Side-chain edits in a minibinder designed against a Pseudonocardia UspA family protein

The target was a nucleotide-binding universal stress protein of the UspA family from Pseudonocardia, possibly a single domain of it: MSDPTLVVGHGQDPSSDHALHAAVDLAQRLGGRLHVVHVIDLHDYPINIDAPDWEQRGAEAVAAERRHVEGMLIDAPVPWTYEARHGDPAKVLCTAAEEHDALLIVVGSRGEGLRRALGRLMDPSISHGVIQRQHRPVLVVPAHE

The starting design was a minibinder of 63 residues: MVTLKLYFDEERKQFIIRLKMRGYPEQIFIFAPSQREEAEEMYKRLFEIAVQYELEDYLAENQ

Predicted structure:
Amino acid sequence: MSDPTLVVGHGQDPSSDHALHAAVDLAQRLGGRLHVVHVIDLHDYPINIDAPDWEQRGAEAVAAERRHVEGMLIDAPVPWTYEARHGDPAKVLCTAAEEHDALLIVVGSRGEGLRRALGRLMDPSISHGVIQRQHRPVLVVPAHE
Amino acid sequence: MVTLKLYFDEERKQFIIRLKMRGYPEQIFIFAPSQREEAEEMYKRLFEIAVQYELEDYLAENQ
Repeated sequence: MSDPTLVVGHGQDPSSDHALHAAVDLAQRLGGRLHVVHVIDLHDYPINIDAPDWEQRGAEAVAAERRHVEGMLIDAPVPWTYEARHGDPAKVLCTAAEEHDALLIVVGSRGEGLRRALGRLMDPSISHGVIQRQHRPVLVVPAHE
Repeated sequence: MVTLKLYFDEERKQFIIRLKMRGYPEQIFIFAPSQREEAEEMYKRLFEIAVQYELEDYLAENQ
């Protein structure tokens, strides 16, 4: 069977670097690979449309996050891929995990709302269809030790 | 030192594994109530990782 994939959410909170580091170590120990997803949630992005270069600043911020992640992973001992995707963080991560047949979803801990949203999507009492799409475990990596 | 615990969280209706290894943030694995077998399999795999970590930690402290 193919090597397990860990889908890692990045950029949702300050602990996402710790989550990425933990995911690299776990993937190495499991003989797997990473798929890193930067979720761009425009509800959380302060956009000043009166600023003459707001579109460029947004694009530069996304590019900066990509460069940051690539810098952290340049010497990683596991295969990895990276994408940025717009949307609701929980839905984006679940979709990416399904697309990659992920072993688990990794997130940082400051996203308590994200942890709760992912947990609700795992809840079998809500929908039989959701249960079939949302059976992957979630690894939460807290910022505070 | 490493700690590894598996339990069912009645409030959230989730199986939880908590793994704490020195030098790493605590890792919290969350499973749906229908995923008992998956949680137990992950626990077994994490136990192997915890054993390896204890050896690495011991060797580092004895340098």

The site combined an exposed target strand, V138 to V141, with a helical face bearing D25, L26, R29 and L30. The binder's third strand paired with the target strand through backbone hydrogen bonds, from I28 to target V140 and from I30 to target V138, while the binder's helix lay against target R29, L30 and L103. All structures and binding effects described here came from computation, and none was measured. Each variant was compared with its parent, the best design up to that point.

1. For the I30V variant, binding was expected to be weaker than the parent's. In the binder's third strand, I30 had rested against target R115 and V138 besides making its backbone bond. Valine suits a strand but is one carbon shorter, and may have filled this space less well. The variant could not be placed on the target with confidence, so that explanation remained tentative, and isoleucine stayed.

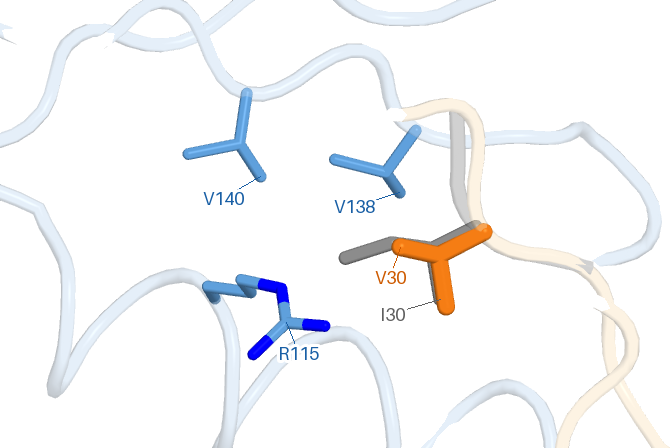
The I30V edit near target R115, V138 and V140, with the old side chain in gray, the new one in orange and target residues in blue. Throughout, dashed lines are the polar contacts of just the one model drawn; a bond that most other predictions lack is treated as absent in the text.

2. The Y24K mutant showed enhanced binding in the prediction. The binder's loop residue Y24 had lain against target D25 and hydrogen-bonded to it, whereas lysine made no lasting contact. Elsewhere, binder F29 gained a contact with target L104. Removing the ring may have let the strand settle better, although the lysine's own contacts did not explain the gain. Y24K was carried forward.

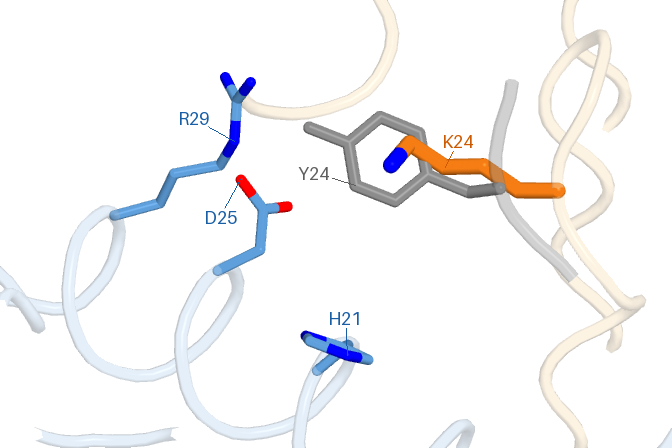
The Y24K edit with target H21, D25 and R29.

3. Predicted binding with Q52Y worsened sharply. Both glutamine and tyrosine at this position in the binder's helix only grazed target R29. Binder A32 gained a contact with target M122, but the salt bridge from binder E56 to R29 disappeared. The bulky ring may have disturbed the polar groups around that arginine. The edit was discarded.

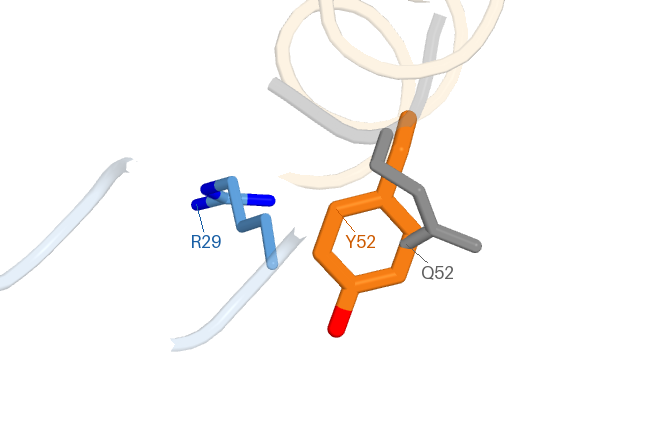
The Q52Y edit beside target R29.

4. As for F29M, modelled binding stayed about where it was. From the binder's third strand, F29 had reached target L26, L104 and L139. Methionine kept L139 and exchanged the other leucines for P137, while binder A32 met target M122 and binder Y53 met target R29. This nonpolar patch seemed to accept a flexible chain as well as a ring, but with no clear gain the parent kept phenylalanine.

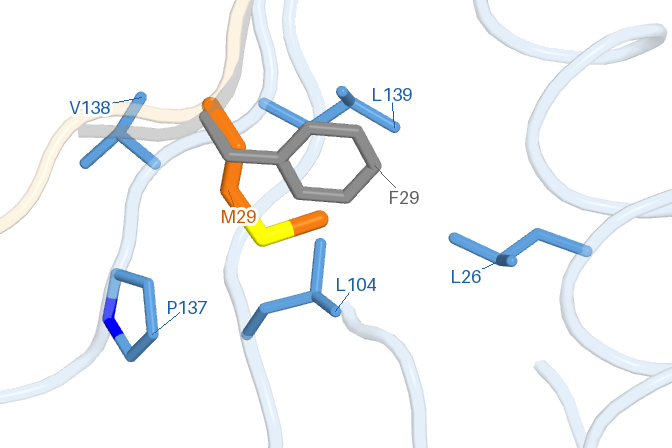
The F29M edit among target L26, L104, P137 and L139.

5. The Q52M variant was expected to bind more weakly than the parent. The glutamine's faint contact with target R29 gave way to no persistent contact, and new ones from binder P25 to target H144 and from binder A32 to target M122 did not compensate. Since both tyrosine and methionine had fared worse, the amide, a natural hydrogen-bond partner for arginine, probably suited this position. Q52 remained.

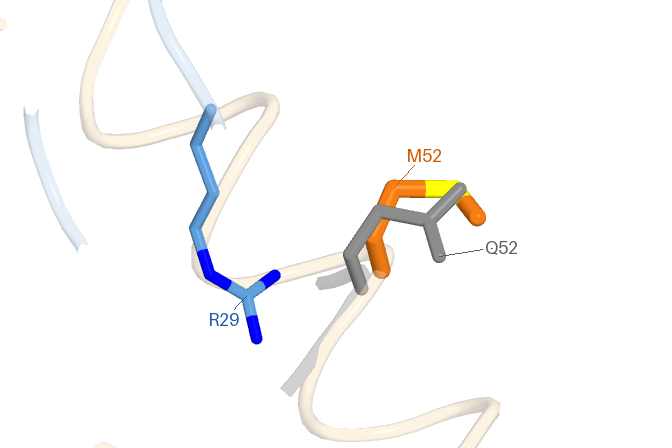
The Q52M edit beside target R29.

6. In the Q27L mutant, computed binding was enhanced. Glutamine in the binder's third strand had contacted target L139, and leucine extended this to V141. These side chains project from the same face of the target strand, forming a nonpolar surface that plausibly favored a hydrocarbon over an amide. Binder K24 also formed a salt bridge with target D25, though it came near the like charge of R29. Q27L joined the parent.

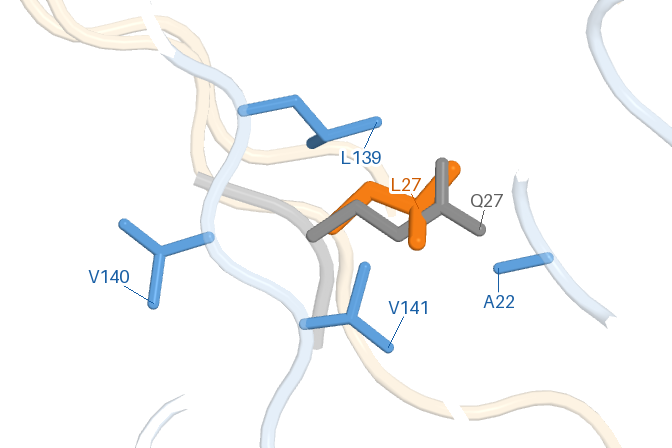
The Q27L edit with target A22, L139, V140 and V141.

7. Binding with A32N was predicted to hold. Alanine, in the loop after the binder's third strand, had only brushed target M122. Asparagine made fuller contact and hydrogen-bonded to that residue's backbone. An exposed hydrogen bond often does little more than replace one to water, which may explain the lack of benefit. The edit was not retained.

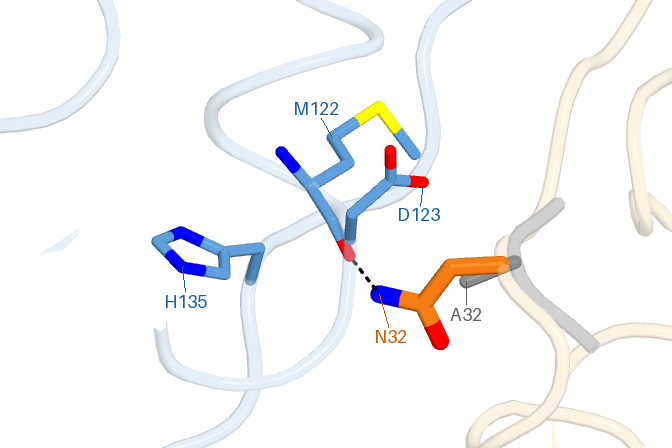
The A32N edit near target M122, D123 and H135.

8. In the case of Y58D, predicted binding was essentially unchanged. Neither residue, late in the binder's helix, made a sustained contact with the target. Tolerance of so large a change in size and charge was consistent with a position outside the interface. The parent kept Y58.

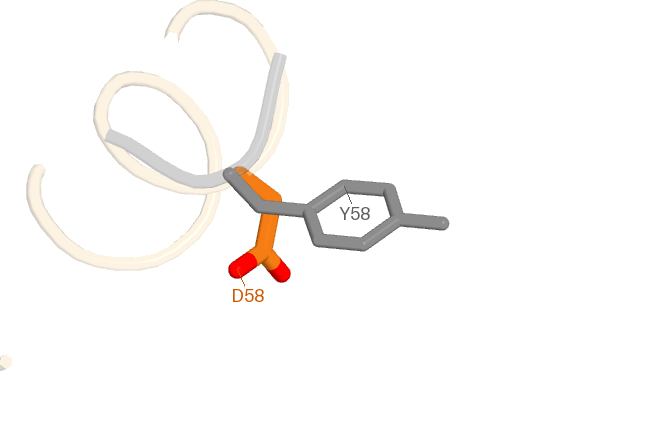
The Y58D edit, with no target residue close enough to be drawn.

9. For E56Q, the expected binding was on par with the parent's. The glutamate in the binder's helix had formed a salt bridge with target R29, which glutamine merely skimmed. Binder M21 gained a contact with R29, and binder P25 lost one with target P142. The salt bridge thus appeared dispensable, suggesting that its loss alone had not caused the large decline with Q52Y. E56 was left in place.

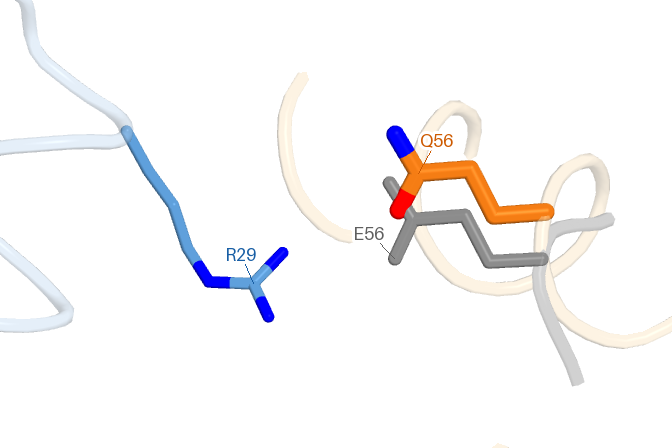
The E56Q edit beside target R29.

10. The L27V mutant had greatly diminished binding in the model. Valine still met target L139 but no longer reached V141. Binder P25 also lost target P142, while binder K24 came to rest against target D25. Since valine is also nonpolar, this strand position evidently needed the length and shape of leucine as well as its hydrophobicity. Leucine was kept.

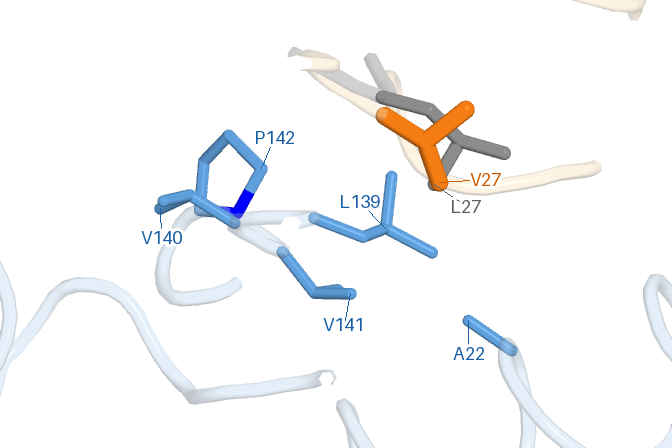
The L27V edit with target A22, L139, V141 and P142.

11. Computed binding with Q35M improved. Glutamine in this binder loop had made only glancing contacts with target M122, H135, R136 and P137. Methionine settled against H135, R136 and P137, the loop leading into the target strand. Its flexible nonpolar chain probably fitted the rings and the aliphatic part of the arginine better than an amide did. Q35M was carried forward.

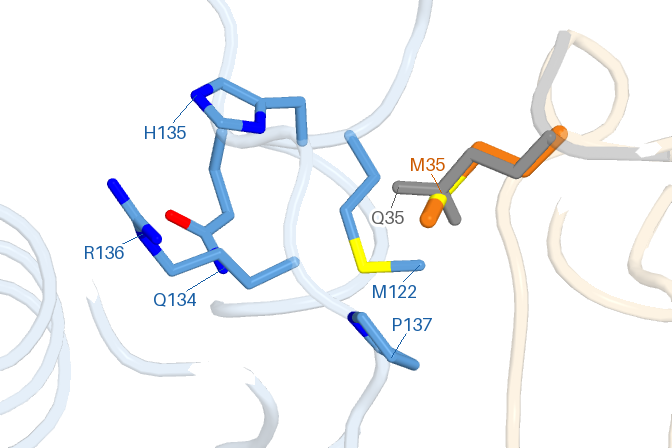
The Q35M edit with target M122, H135, R136 and P137.

12. With M21A, predicted binding got better. The methionine, in a binder loop, had been in marginal contact with target D25, and alanine made no stable contact. The gains lay in the binder's helix, where Q52 now hydrogen-bonded to target R29, and Y53 hydrogen-bonded to target D25 and leaned against R29. Binder K24 lost its salt bridge with D25. Trimming the methionine may have made room for the helix to engage, and this variant became the parent.

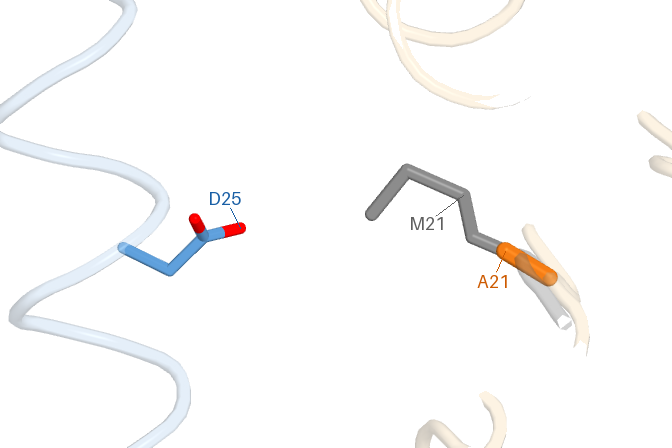
The M21A edit near target D25.

13. The Y53N variant was expected to bind far more weakly than the parent. Asparagine kept neither the tyrosine's hydrogen bond to target D25 nor its contact with R29. The losses spread, as binder P25, L27 and I49 parted from target V141, L139 and L30, respectively. The tyrosine's long reach and broad ring therefore seemed to steady both the helix and the strand on the target. The edit was rejected.

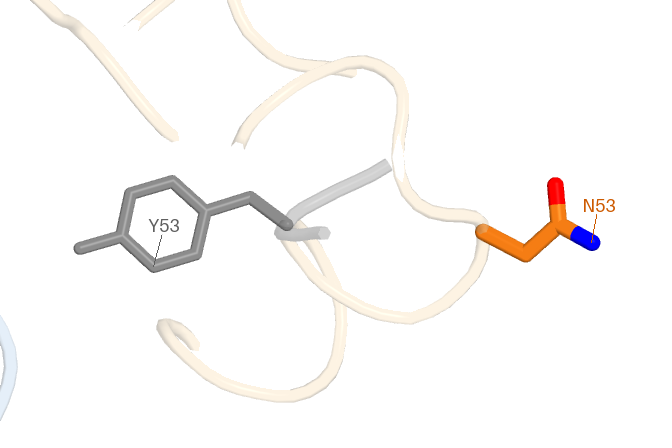
The Y53N edit, with the old binder laid onto the new pose and no target residue close enough to be drawn.

14. The A32N mutant, made on the current parent, showed preserved binding in the prediction. Alanine already lay against target M122, and asparagine again added a hydrogen bond to its backbone. The same result in two backgrounds suggested that this bond contributed little overall. Alanine stayed.

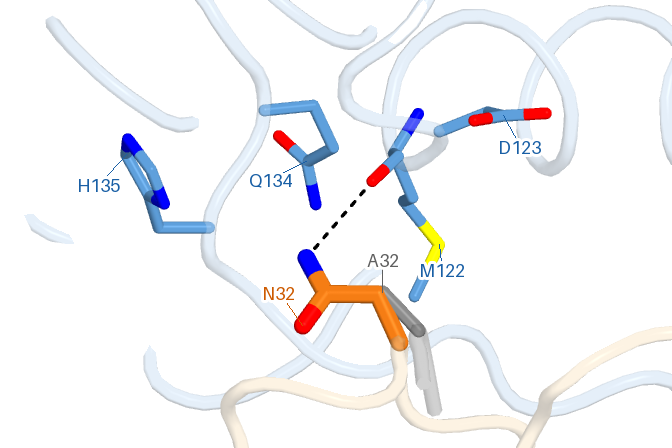
The A32N edit near target M122, D123, Q134 and H135.

15. Modelled binding with E54D held. The edit shortened a side chain in the binder's helix while keeping its charge, and neither form engaged the target consistently. Unlike its neighbor Y53, this position appeared to play no direct part in the interface. The parent was unchanged.

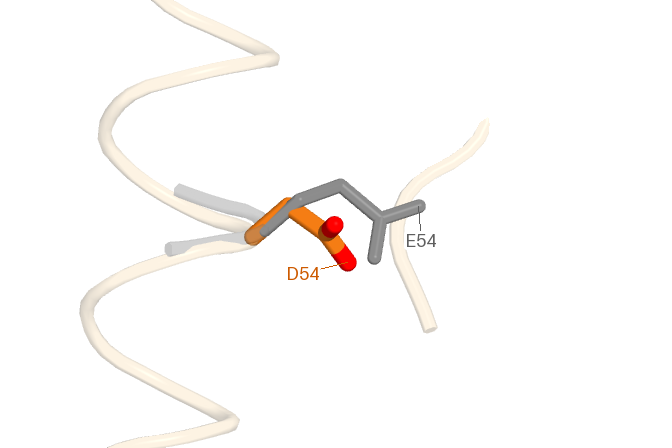
The E54D edit, with no target residue close enough to be drawn.

16. As for R12Y, predicted binding remained at about the same level. The binder's loop arginine had formed a salt bridge with target E112 but also sat near the positive charge of target R115. Tyrosine made no lasting contact, so an attraction and a repulsion were removed together and may have roughly cancelled. R12 was retained.

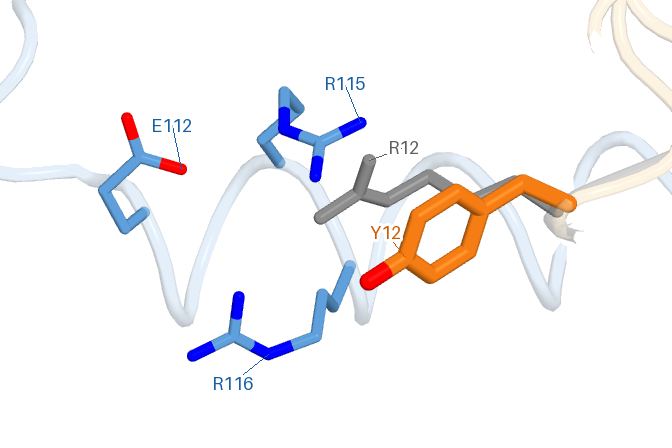
The R12Y edit with target E112, R115 and R116.

17. For the R45M variant, binding was expected to match the parent's. Arginine in the binder's helix had lightly touched target L30 and L103, and methionine made a firmer contact with L30. A nonpolar chain suited the leucine chemically, but the added contact was apparently too small to matter. The edit was not adopted.

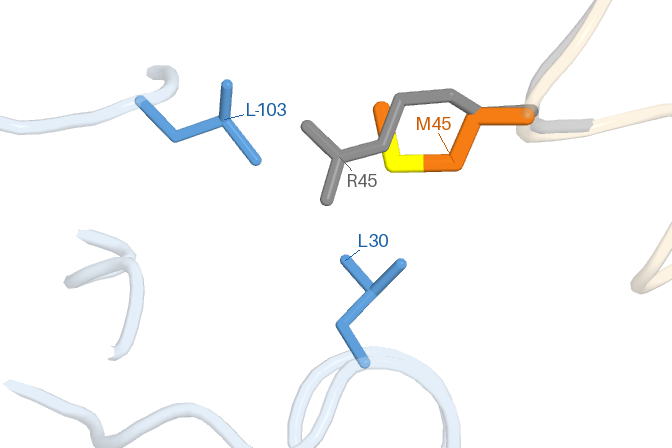
The R45M edit with target L30 and L103.

18. In the L27D mutant, computed binding was diminished. Aspartate retained contact with target L139, lost V141 and placed a charge against a nonpolar surface. Of the residues tried at this strand position, only leucine spanned both target side chains, which probably accounted for its advantage. The contacts did not clearly explain why valine had fared worse than aspartate. L27 remained.

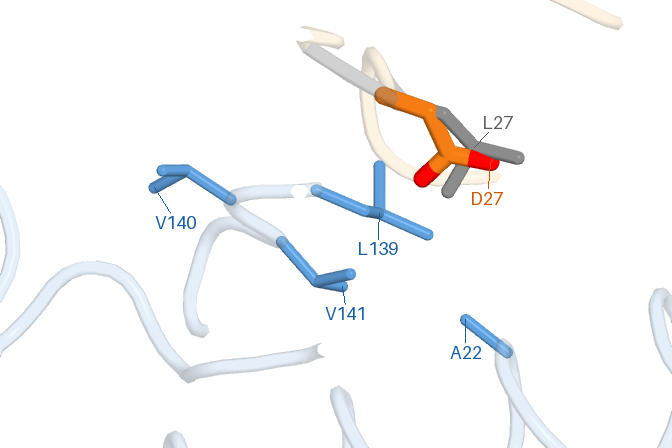
The L27D edit with target A22, L139, V140 and V141.

19. Binding with I49V was predicted to hold. Isoleucine in the binder's helix had contacted target R29 and L30, and the shorter valine kept only R29. The reach to L30 seemed to matter little, in contrast to the apparent need for length at binder positions 27 and 30. The parent kept isoleucine.

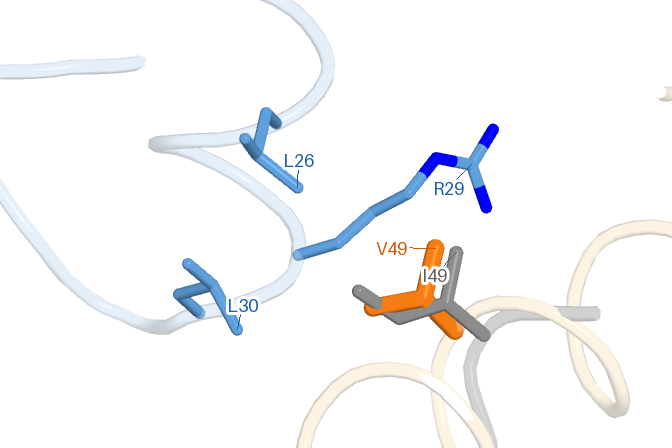
The I49V edit with target L26, R29 and L30.

The best design overall was variant 12, which carried M21A, Y24K, Q27L and Q35M. Its interface was modelled with confidence, and its predicted binding was far better than that of the starting design. Its sequence was: MVTLKLYFDEERKQFIIRLKARGKPELIFIFAPSMREEAEEMYKRLFEIAVQYELEDYLAENQ

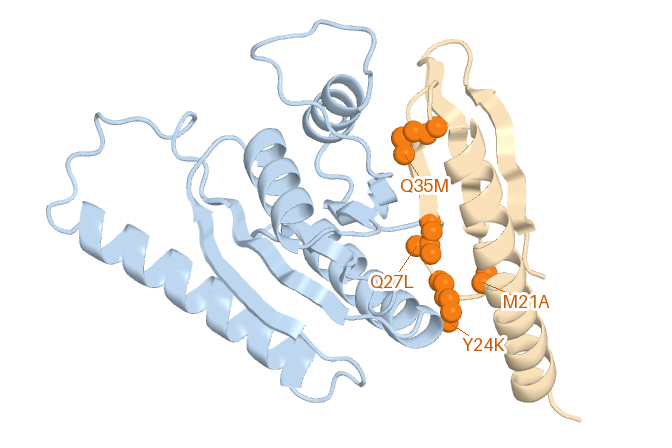
The final complex, with the target in pale blue, the binder in pale orange and the side chains that differ from the start as orange spheres.

Taken together, the predictions favored a binder strand paired with target V138 and V140 and furnished with nonpolar side chains of sufficient reach. These were leucine at position 27 across target L139 and V141, phenylalanine or methionine at 29, and, less certainly, isoleucine at 30. Methionine at 35 suited the target loop from H135 to P137. Opposite target D25 and R29, the preferred arrangement was glutamine at 52 and tyrosine at 53, with a small residue at 21 and lysine rather than tyrosine at 24.

The changes to avoid, by the same predictions, were short or polar side chains at 27, valine at 30, tyrosine or methionine at 52, and shrinking Y53 to asparagine. The salt bridges from binder positions 12 and 56 could each be given up with little predicted effect, and the edits tried at 32, 45, 49, 54 and 58 were likewise tolerated.